# Nanobody edits against a dirigent protein from *Dorcoceras hygrometricum*

Target dirigent protein: MMGKPDMSKSFLIYSLIFVAAISGAFAKTGASKDPEPVDKWFAGLKKSLVPKFKFIEIYIQDIRGAANQTVWLVAQSNISATSPTFFGQVYLADNILTTTPKFESTRLGRAQGFGAFSDLEVPALFYSWILAFTSGEYKGSTLSISGRNQVLDYSSEFSIVGGTGHFRMASGIAIGANFLPRDARGIAVLKYTLYFTYY

Starting nanobody, numbered sequentially along its chain: EVKLVESGGGLVQPGGSLRLSCAASGSIFRFRNMGWYRQTPGKQRDLVADINYNGRTFYGDSVKGRFTISRDNTKNTVYLQMNSLKPEDTAVYYCYGFDFADQLYWGQGTQVTVSS

In silico complex, binder last:
């Protein structure tokens, strides 16, 4: 989302793997390790292609209508002004990742990317985002997320289509849901639940 | 031009009830979220309640269990049923709405006074 608090925000498979454990691992102050150098990682992968499974639950703080807003309209066309679906509007976001819904909780990184209203008949956005981990156990890594958000849905399913650092060759799904509506500070909270494999 | 118009405020005794209404007009779209904030003099606006297009609700901690938000999507109208009112609920109540792009719209406010 965007804002979209709403009950929505952002966006991935390969296999849908039911992992019973819910991890708040990013809340822990575990030692940050640099990702393995690419050459060494690839040599190991060529010897044994065994996927690792991960479940992550995080919260995105989406700020709009305030001096410190993290989401900006960056493009639109004349058709957008008369489109009931806002067709043609493009938003760019640099949202804060946190361990709990509270804005003040531990910051894990940033959710960065764009959403474009891309459906003439339904208010729906195409999202292409990364989760960039800037602290905690996976500092320096990213996950790439892509998919469609229908803004009237409570939640949306997105593809995790890749990753970097600790999450190379990531594949899976992300369930984005509007968790808390936008408050007087302009902050809406989105909950992302990530189910993915990586190598 | 989208306009939000509140009604239903007034004076009520502690333990009493009021029902606020807020209607949106001039919109070619329905709001994704509608809700209510309140403000007492000298303080920031506090979230009271929010409801999305599909009926999912959220309440501020101080009103949970006492207030009920609902909406009529065909009329672009949101309602706030306020029960078990306390003197600390005295405030100006502002209706708001977020469109599909999270553009925020405010009403003019309606005074609610709970006086013992």
């Amino acid at each position: 989302m965007m804002g979209k608090p709403d009950m929505s925000k952002s966006f991935l498979i390969y296999s849908l793997i039911f992992v019973a454990a819910i991890s708040g691992a990013f809340a822990k102050t575990g030692a940050s390790k640099d990702p393995e150098p690419v050459d060494k990682w690839f040599a190991g992968l060529k010897k044994s292609l065994v996927p690792k499974f991960k479940f992550i639950e995080i919260y995105i703080q989406d700020i709009r209508g305030a001096a410190n807003q993290t989401v900006w309209l960056v493009a639109q066309s004349n058709i957008s002004a008369t489109s009931p679906t806002f067709f043609g509007q493009v938003y760019l976001a640099d949202n804060i990742l946190t361990t709990t819904p509270k804005f003040e909780s531990t910051r894990l990184g940033r959710a960065q990317g764009f959403g474009a209203f891309s459906d003439l008949e339904v208010p729906a956005l195409f999202y292409s985002w990364i989760l960039a981990f800037t602290s905690g156990e996976y500092k320096g890594s990213t996950l790439s997320i892509s998919g469609r958000n229908q803004v009237l849905d409570y939640s949306s399913e997105f593809s995790i289509v890749g990753g970097t650092g600790h999450f190379r060759m990531a594949s899976g799904i992300a369930i984005g849901a509007n968790f808390l509506p936008r408050d007087a500070r302009g902050i809406a909270v989105l909950k992302y639940t990530l189910y993915f494999t990586y190598y | 031009e989208v306009k939000l118009v509140e009604s239903g405020g007034g004076l009520v005794q502690p333990g009493g009830s009021l029902r606020l209404s807020c209607a949106a007009s001039g919109s070619i779209f329905r709001f994704r979220n509608m809700g209510w904030y309140r403000q007492t003099p000298g303080k920031q606006r506090d979230l009271v309640a929010d409801i999305n297009y599909n009926g999912r609700t959220f309440y501020g901690d101080s009103v949970k269990g006492r207030f009920t938000i609902s909406r009529d999507n065909t009329k672009n109208t949101v309602y706030l049923q306020m029960n078990s009112l306390k003197p600390e609920d005295t405030a100006v109540y502002y209706c708001y709405g977020f469109d599909f792009a999270d553009q925020l719209y405010w009403g003019q406010g309606t005074q609610v006074t709970v006086s013992s």

All structures and binding effects described here were computed, and none was measured.

## CDR3 and CDR2

One would expect the Asp102Leu candidate to bind the target more weakly than the starting design. In the binder's CDR3, Asp102 had formed salt bridges with target Arg64 and Arg182, despite lying near the like charge of target Asp62. With leucine, the complex could not be modelled reliably. A larger, greasy side chain probably suited this charged spot poorly, and Asp102 stayed.

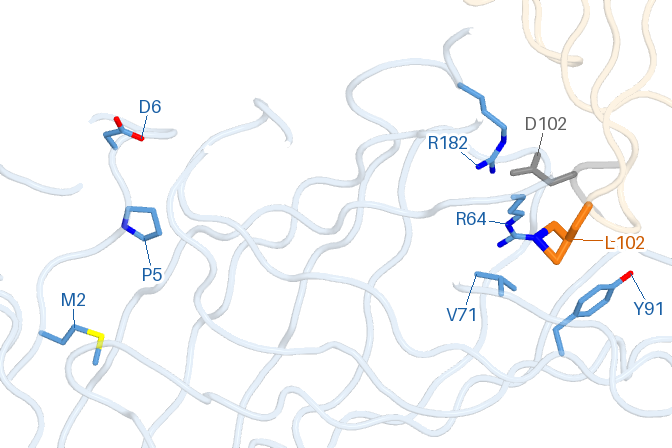
Asp102Leu near target Arg64, Tyr91 and Arg182, with the old side chain gray, the new one orange and target residues blue. In every panel, a dashed line is a polar contact in that particular model; some don't hold up in repeat predictions, and the text doesn't count them.

The prediction for Phe58Tyr was an improvement. In CDR2, Phe58 had made no consistent contact with the target, whereas the tyrosine lay against target Leu16 in a shifted pose. That contact did not explain what the added hydroxyl contributed. This candidate became the running best.

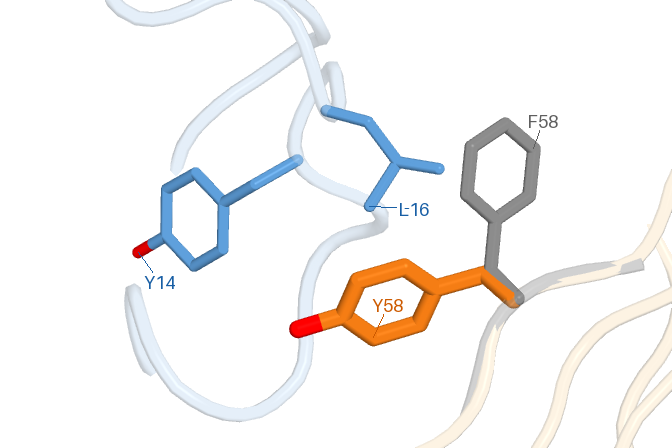
Phe58Tyr near target Tyr14 and Leu16, with the old binder overlaid on the new pose.

## Loop contacts around target Thr82, Leu152 and Arg182

Phe29Tyr + Tyr58Leu was examined next, and predicted binding was greatly diminished. The binder's Phe29, in CDR1, had rested on target Pro84 and Phe86, and its Tyr58 on target Leu16. The variant gave no dependable structure. Either a hydroxyl in a nonpolar contact or the loss of the ring at 58 could have been responsible, and both edits were dropped.

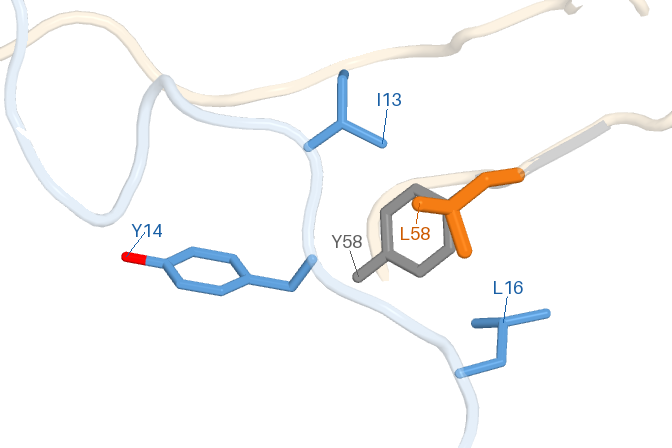
Tyr58Leu near target Ile13, Tyr14 and Leu16, with the variant overlaid on the earlier pose.

In the Tyr53Glu mutant, modelled binding fell sharply. The CDR2 tyrosine had leaned on target Leu152, and with glutamate the binder's placement became uncertain. A carboxylate is a poor partner for leucine and may also have been repelled by neighbouring target Asp153. Tyr53 was retained.

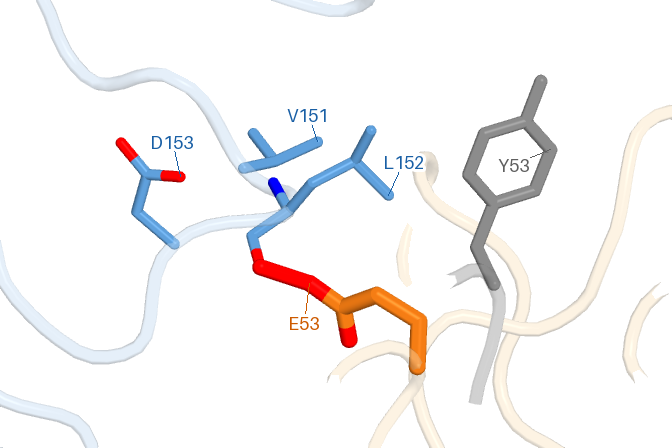
Tyr53Glu beside target Val151, Leu152 and Asp153.

Computed against the running best, Ile28Thr was strongly negative for binding. Ile28, in CDR1, had touched target Thr82, and the variant yielded no trustworthy arrangement. Threonine keeps isoleucine's branched shape but brings a hydroxyl, which suggested that nonpolar character mattered here. The edit was set aside.

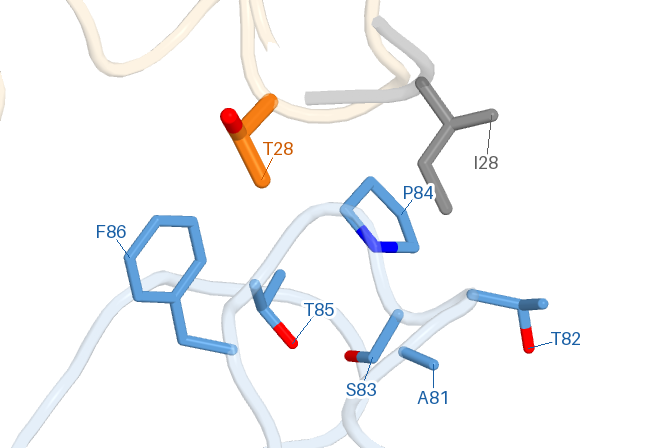
Ile28Thr overlaid on the earlier pose, beside the target stretch from Ala81 to Phe86.

One would expect the Asp102Tyr variant to bind far more weakly than the running best. In that design the binder's Asp102 lay against target Arg182 and formed a salt bridge with it. Tyrosine, like leucine, left the complex unresolved, possibly because there was little room for extra bulk. It was not kept.

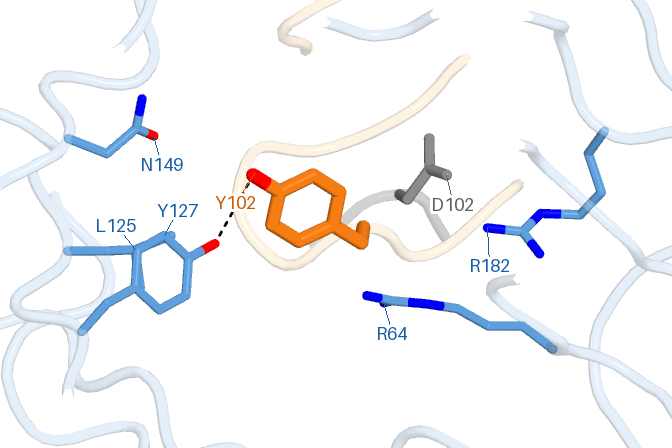
Asp102Tyr among target Arg64, Tyr127, Asn149 and Arg182.

Ile28Pro + Tyr53Arg amounted to a large predicted setback. The replaced residues had met target Thr82 and Leu152, respectively, and no reliable model emerged without them. Proline may have distorted CDR1, or arginine may have been another charge ill suited to the target leucine. The two effects could not be separated, and neither edit went forward.

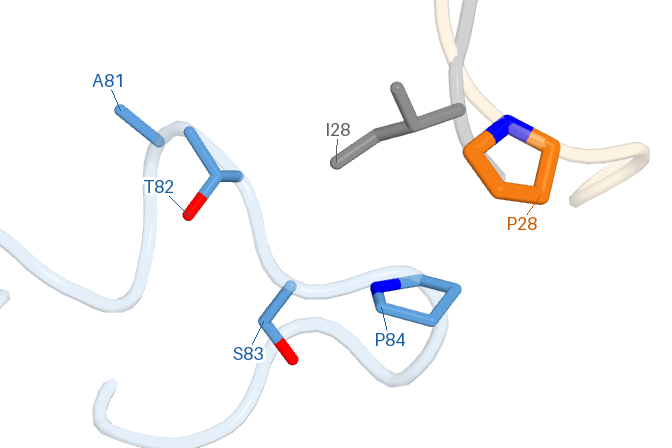
Ile28Pro overlaid on the earlier pose, near target Ala81, Thr82, Ser83 and Pro84.

## The surface around target Phe86 and Pro123

When Phe100Ile was examined, predicted binding was greatly enhanced. In CDR3, Phe100 had sat in a hydrophobic patch formed by target Phe86, Phe117, Pro123, Val151 and Leu152. Isoleucine kept these partners and added target Thr85.

The pose also shifted: binder Arg32 gained a hydrogen bond to target Asn178, binder Asp50 met target Pro181, and binder Arg56 met target Tyr154. The smaller, branched side chain plausibly let the loop settle so that more of the binder could engage. This candidate became the running best.

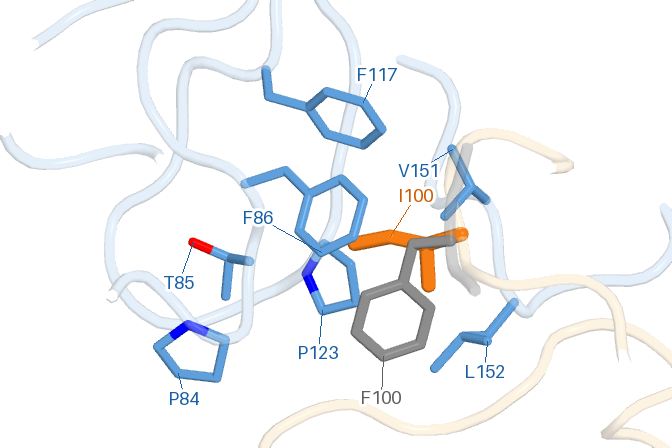
Phe100Ile among target Thr85, Phe86, Phe117, Pro123, Val151 and Leu152.

The Ala101Asn mutant showed much weaker modelled binding. This CDR3 alanine had nestled against target Phe86 and Tyr91, its backbone hydrogen bonded to target Arg64. Asparagine still touched Phe86 and formed hydrogen bonds to target Gln89 and Tyr91, but the backbone bond disappeared and the pose moved.

Binder Arg56 gained a hydrogen bond to target Tyr154, and binder Asp102 a salt bridge to target Arg64. However, binder Arg32 lost its bonds to target Val151 and Asn178, and binder Asp99 left target Phe86. The new polar contacts apparently did not repay the cost of fitting a larger residue, so Ala101 stayed.

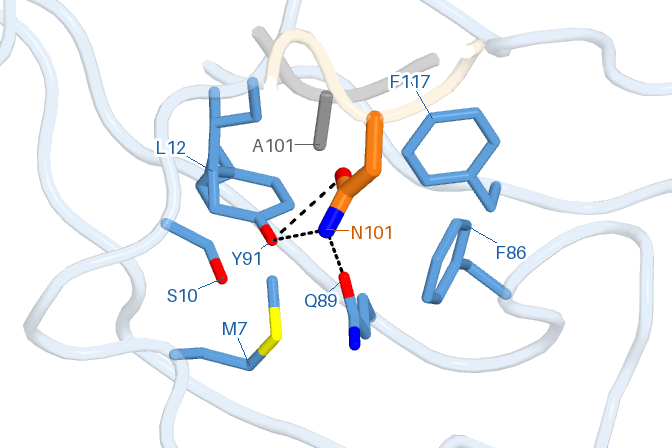
Ala101Asn near target Phe86, Gln89, Tyr91 and Phe117.

Set against the running best, Arg30Tyr was computed to be essentially flat for binding. The CDR1 arginine had touched target Leu152, and tyrosine reached target Pro123 as well. As the pose adjusted, binder Phe29 traded target Phe86 for Pro84, and binder Ile28 lost target Thr82. Gains and losses seemed to cancel, and Arg30 remained.

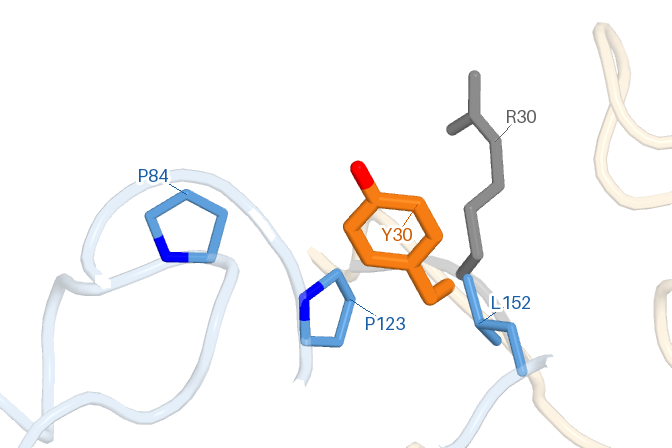
Arg30Tyr beside target Pro84, Pro123 and Leu152.

One would expect the Ala101Trp variant to bind much more weakly than the running best. Alanine had fitted against target Phe86 and Tyr91 with its backbone bonded to target Arg64, while tryptophan produced no credible complex. Together with the asparagine result, this pointed to a tight space, even for an aromatic residue among aromatic neighbours. Alanine was again retained.

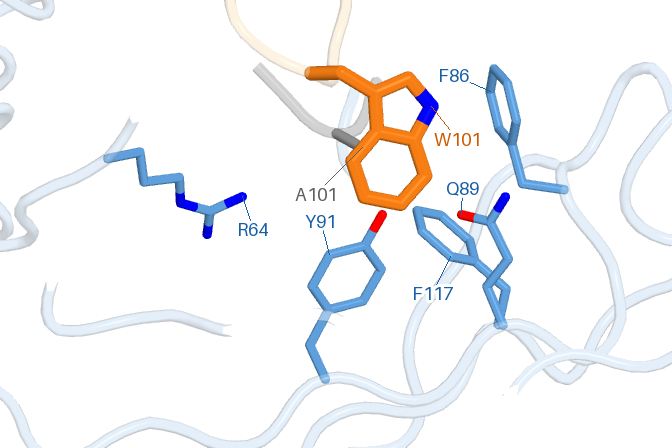
Ala101Trp among target Arg64, Phe86, Gln89, Tyr91 and Phe117.

## The target loop from Val151 to Tyr154

For Asn54Gln + Arg56Tyr, both in CDR2, the predicted result was an improvement. Asn54 had hydrogen bonded to the backbone of target Leu152. Glutamine, longer by a methylene, instead lay along target Asp153 and hydrogen bonded to it and to the backbone of target Tyr154. Binder Tyr56 rested on Tyr154, as the arginine had. This candidate alone could not apportion the gain, and both edits entered the running best.

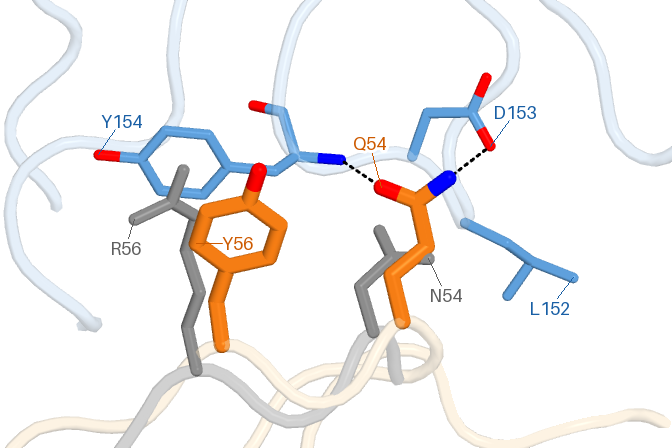
Asn54Gln + Arg56Tyr along target Leu152, Asp153 and Tyr154.

Arg32Lys + Asp102Ala was then examined, and predicted binding was largely unaffected. In CDR1, lysine preserved arginine's hydrogen bonds to target Asn178 and the backbone of target Val151, without its close approach to the like charge of target Arg182. In CDR3, alanine still touched target Arg64 but gave up the contact and salt bridge with Arg182.

Relief of repulsion may have offset the lost attraction, or neither may have mattered much. At least alongside Lys32, a small residue at binder position 102 was tolerated without any charge. The pair was not carried forward.

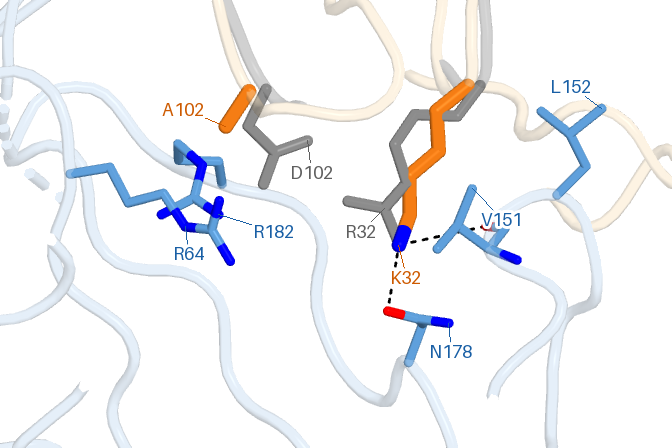
Arg32Lys + Asp102Ala near target Arg64, Val151, Asn178 and Arg182, with the old binder overlaid on the new pose.

In the Tyr56Arg mutant, modelled binding was preserved. Both side chains lay against target Tyr154, as either an aromatic ring or a flat guanidinium group can. Because this reversal left binder Gln54 in place, it suggested that the glutamine had supplied most of the earlier gain. The running best kept Tyr56.

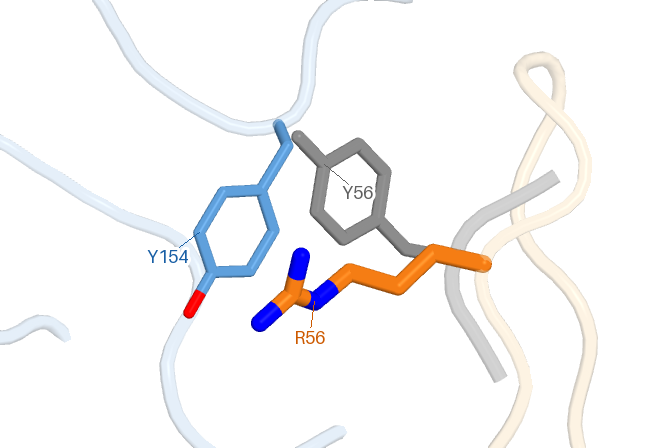
Tyr56Arg beside target Tyr154.

## CDR1 and CDR3 side chains

The computed outcome of Ile28Val was roughly level with the running best. Isoleucine had rested on target Thr82, while the shorter valine only grazed target Thr82, Ser83 and Pro84. Valine closely resembles threonine in shape, so polarity seemed a likelier cause of the earlier loss than size, although that edit had been made in an older design. Ile28 stayed.

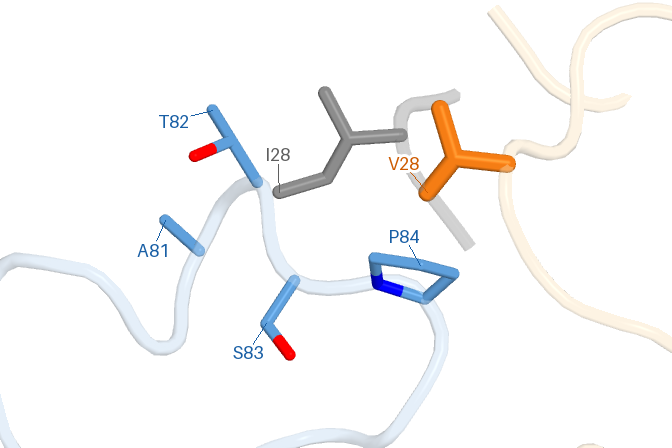
Ile28Val near target Ala81, Thr82, Ser83 and Pro84.

One would expect the Asp99Phe variant to bind far more weakly than the running best. The CDR3 aspartate had touched target Phe86, and phenylalanine extended this to target Pro123, Val151 and Leu152, the patch used by binder Ile100. The pose shifted and binder Asn52 met target Tyr154, but Ile100 lost target Thr85 and Pro123, and binder Ala101 lost its backbone bond to target Arg64. The ring appeared to compete with its neighbour for the same space, and the edit was discarded.

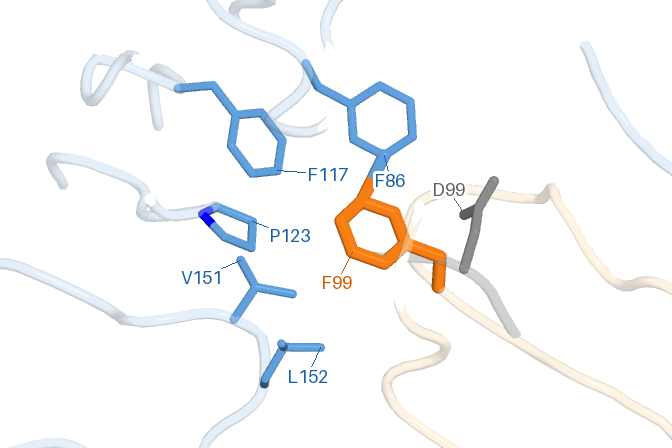
Asp99Phe among target Phe86, Phe117, Pro123, Val151 and Leu152, with the old binder overlaid on the new pose.

Asp102Arg came out as a large predicted setback. The binder's aspartate had touched target Arg64 and Arg182, forming a salt bridge with the latter. Arginine found a salt bridge to target Asp62 and a hydrogen bond to target Asn178, and binder Leu47 gained contact with target Pro181. Yet the long, positive side chain now sat close to both target arginines. Repulsion and bulk probably outweighed the gains, and Asp102 was kept.

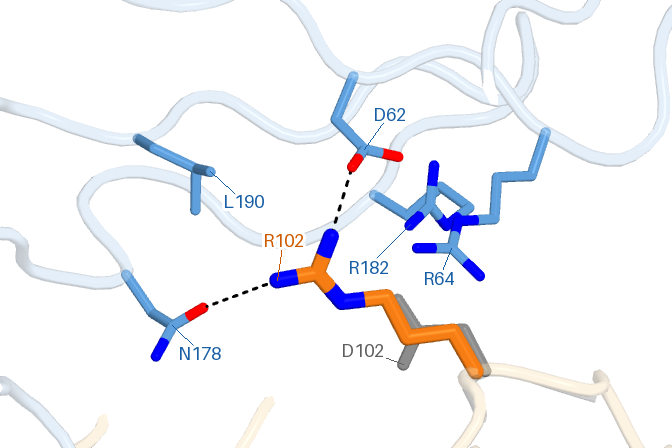
Asp102Arg among target Asp62, Arg64, Asn178 and Arg182.

## The whole interface

The overall best design carried Asn54Gln + Arg56Tyr + Phe58Tyr + Phe100Ile: EVKLVESGGGLVQPGGSLRLSCAASGSIFRFRNMGWYRQTPGKQRDLVADINYQGYTYYGDSVKGRFTISRDNTKNTVYLQMNSLKPEDTAVYYCYGFDIADQLYWGQGTQVTVSS

It was predicted to bind far better than the starting design, and its interface was modelled with confidence. Binder Tyr58 now lay against target Leu180 and Pro181, so its early contact with target Leu16 had not lasted.

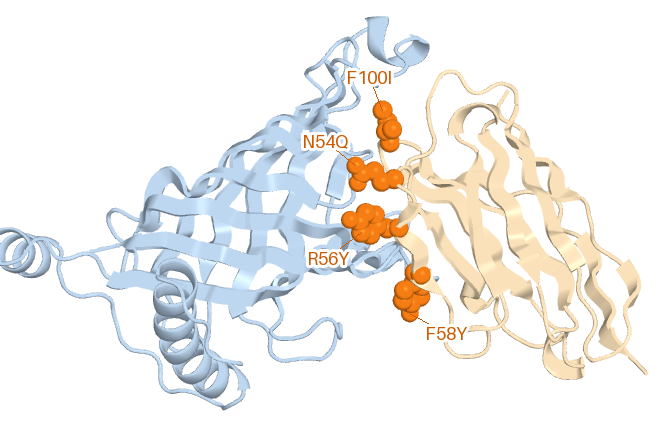
The final complex, with the target pale blue, the binder pale orange and side chains differing from the start as orange spheres.

The predictions favored a compact CDR3 on the target's hydrophobic patch. Binder position 100 did better with isoleucine than phenylalanine against target Phe86, Phe117, Pro123 and Val151. Position 101 preferred alanine beside target Tyr91, with its backbone bonded to target Arg64. Position 102 suited a small residue near target Arg64 and Arg182, either aspartate or, together with Lys32, alanine.

In CDR2, the models favored Tyr53 against target Leu152, Gln54 reaching target Asp153 and the Tyr154 backbone, and tyrosine over phenylalanine at 58. Position 56 accepted tyrosine or arginine. In CDR1, they supported isoleucine or valine at 28 and a hydrogen bond donor at 32 for target Asn178 and the Val151 backbone, while 30 accepted arginine or tyrosine.

The predictions argued against enlarging binder positions 99, 101 and 102, placing a positive charge beside the target's arginines, or introducing a charge at 53 or a hydroxyl at 28. New contacts were a poor guide when they displaced existing ones.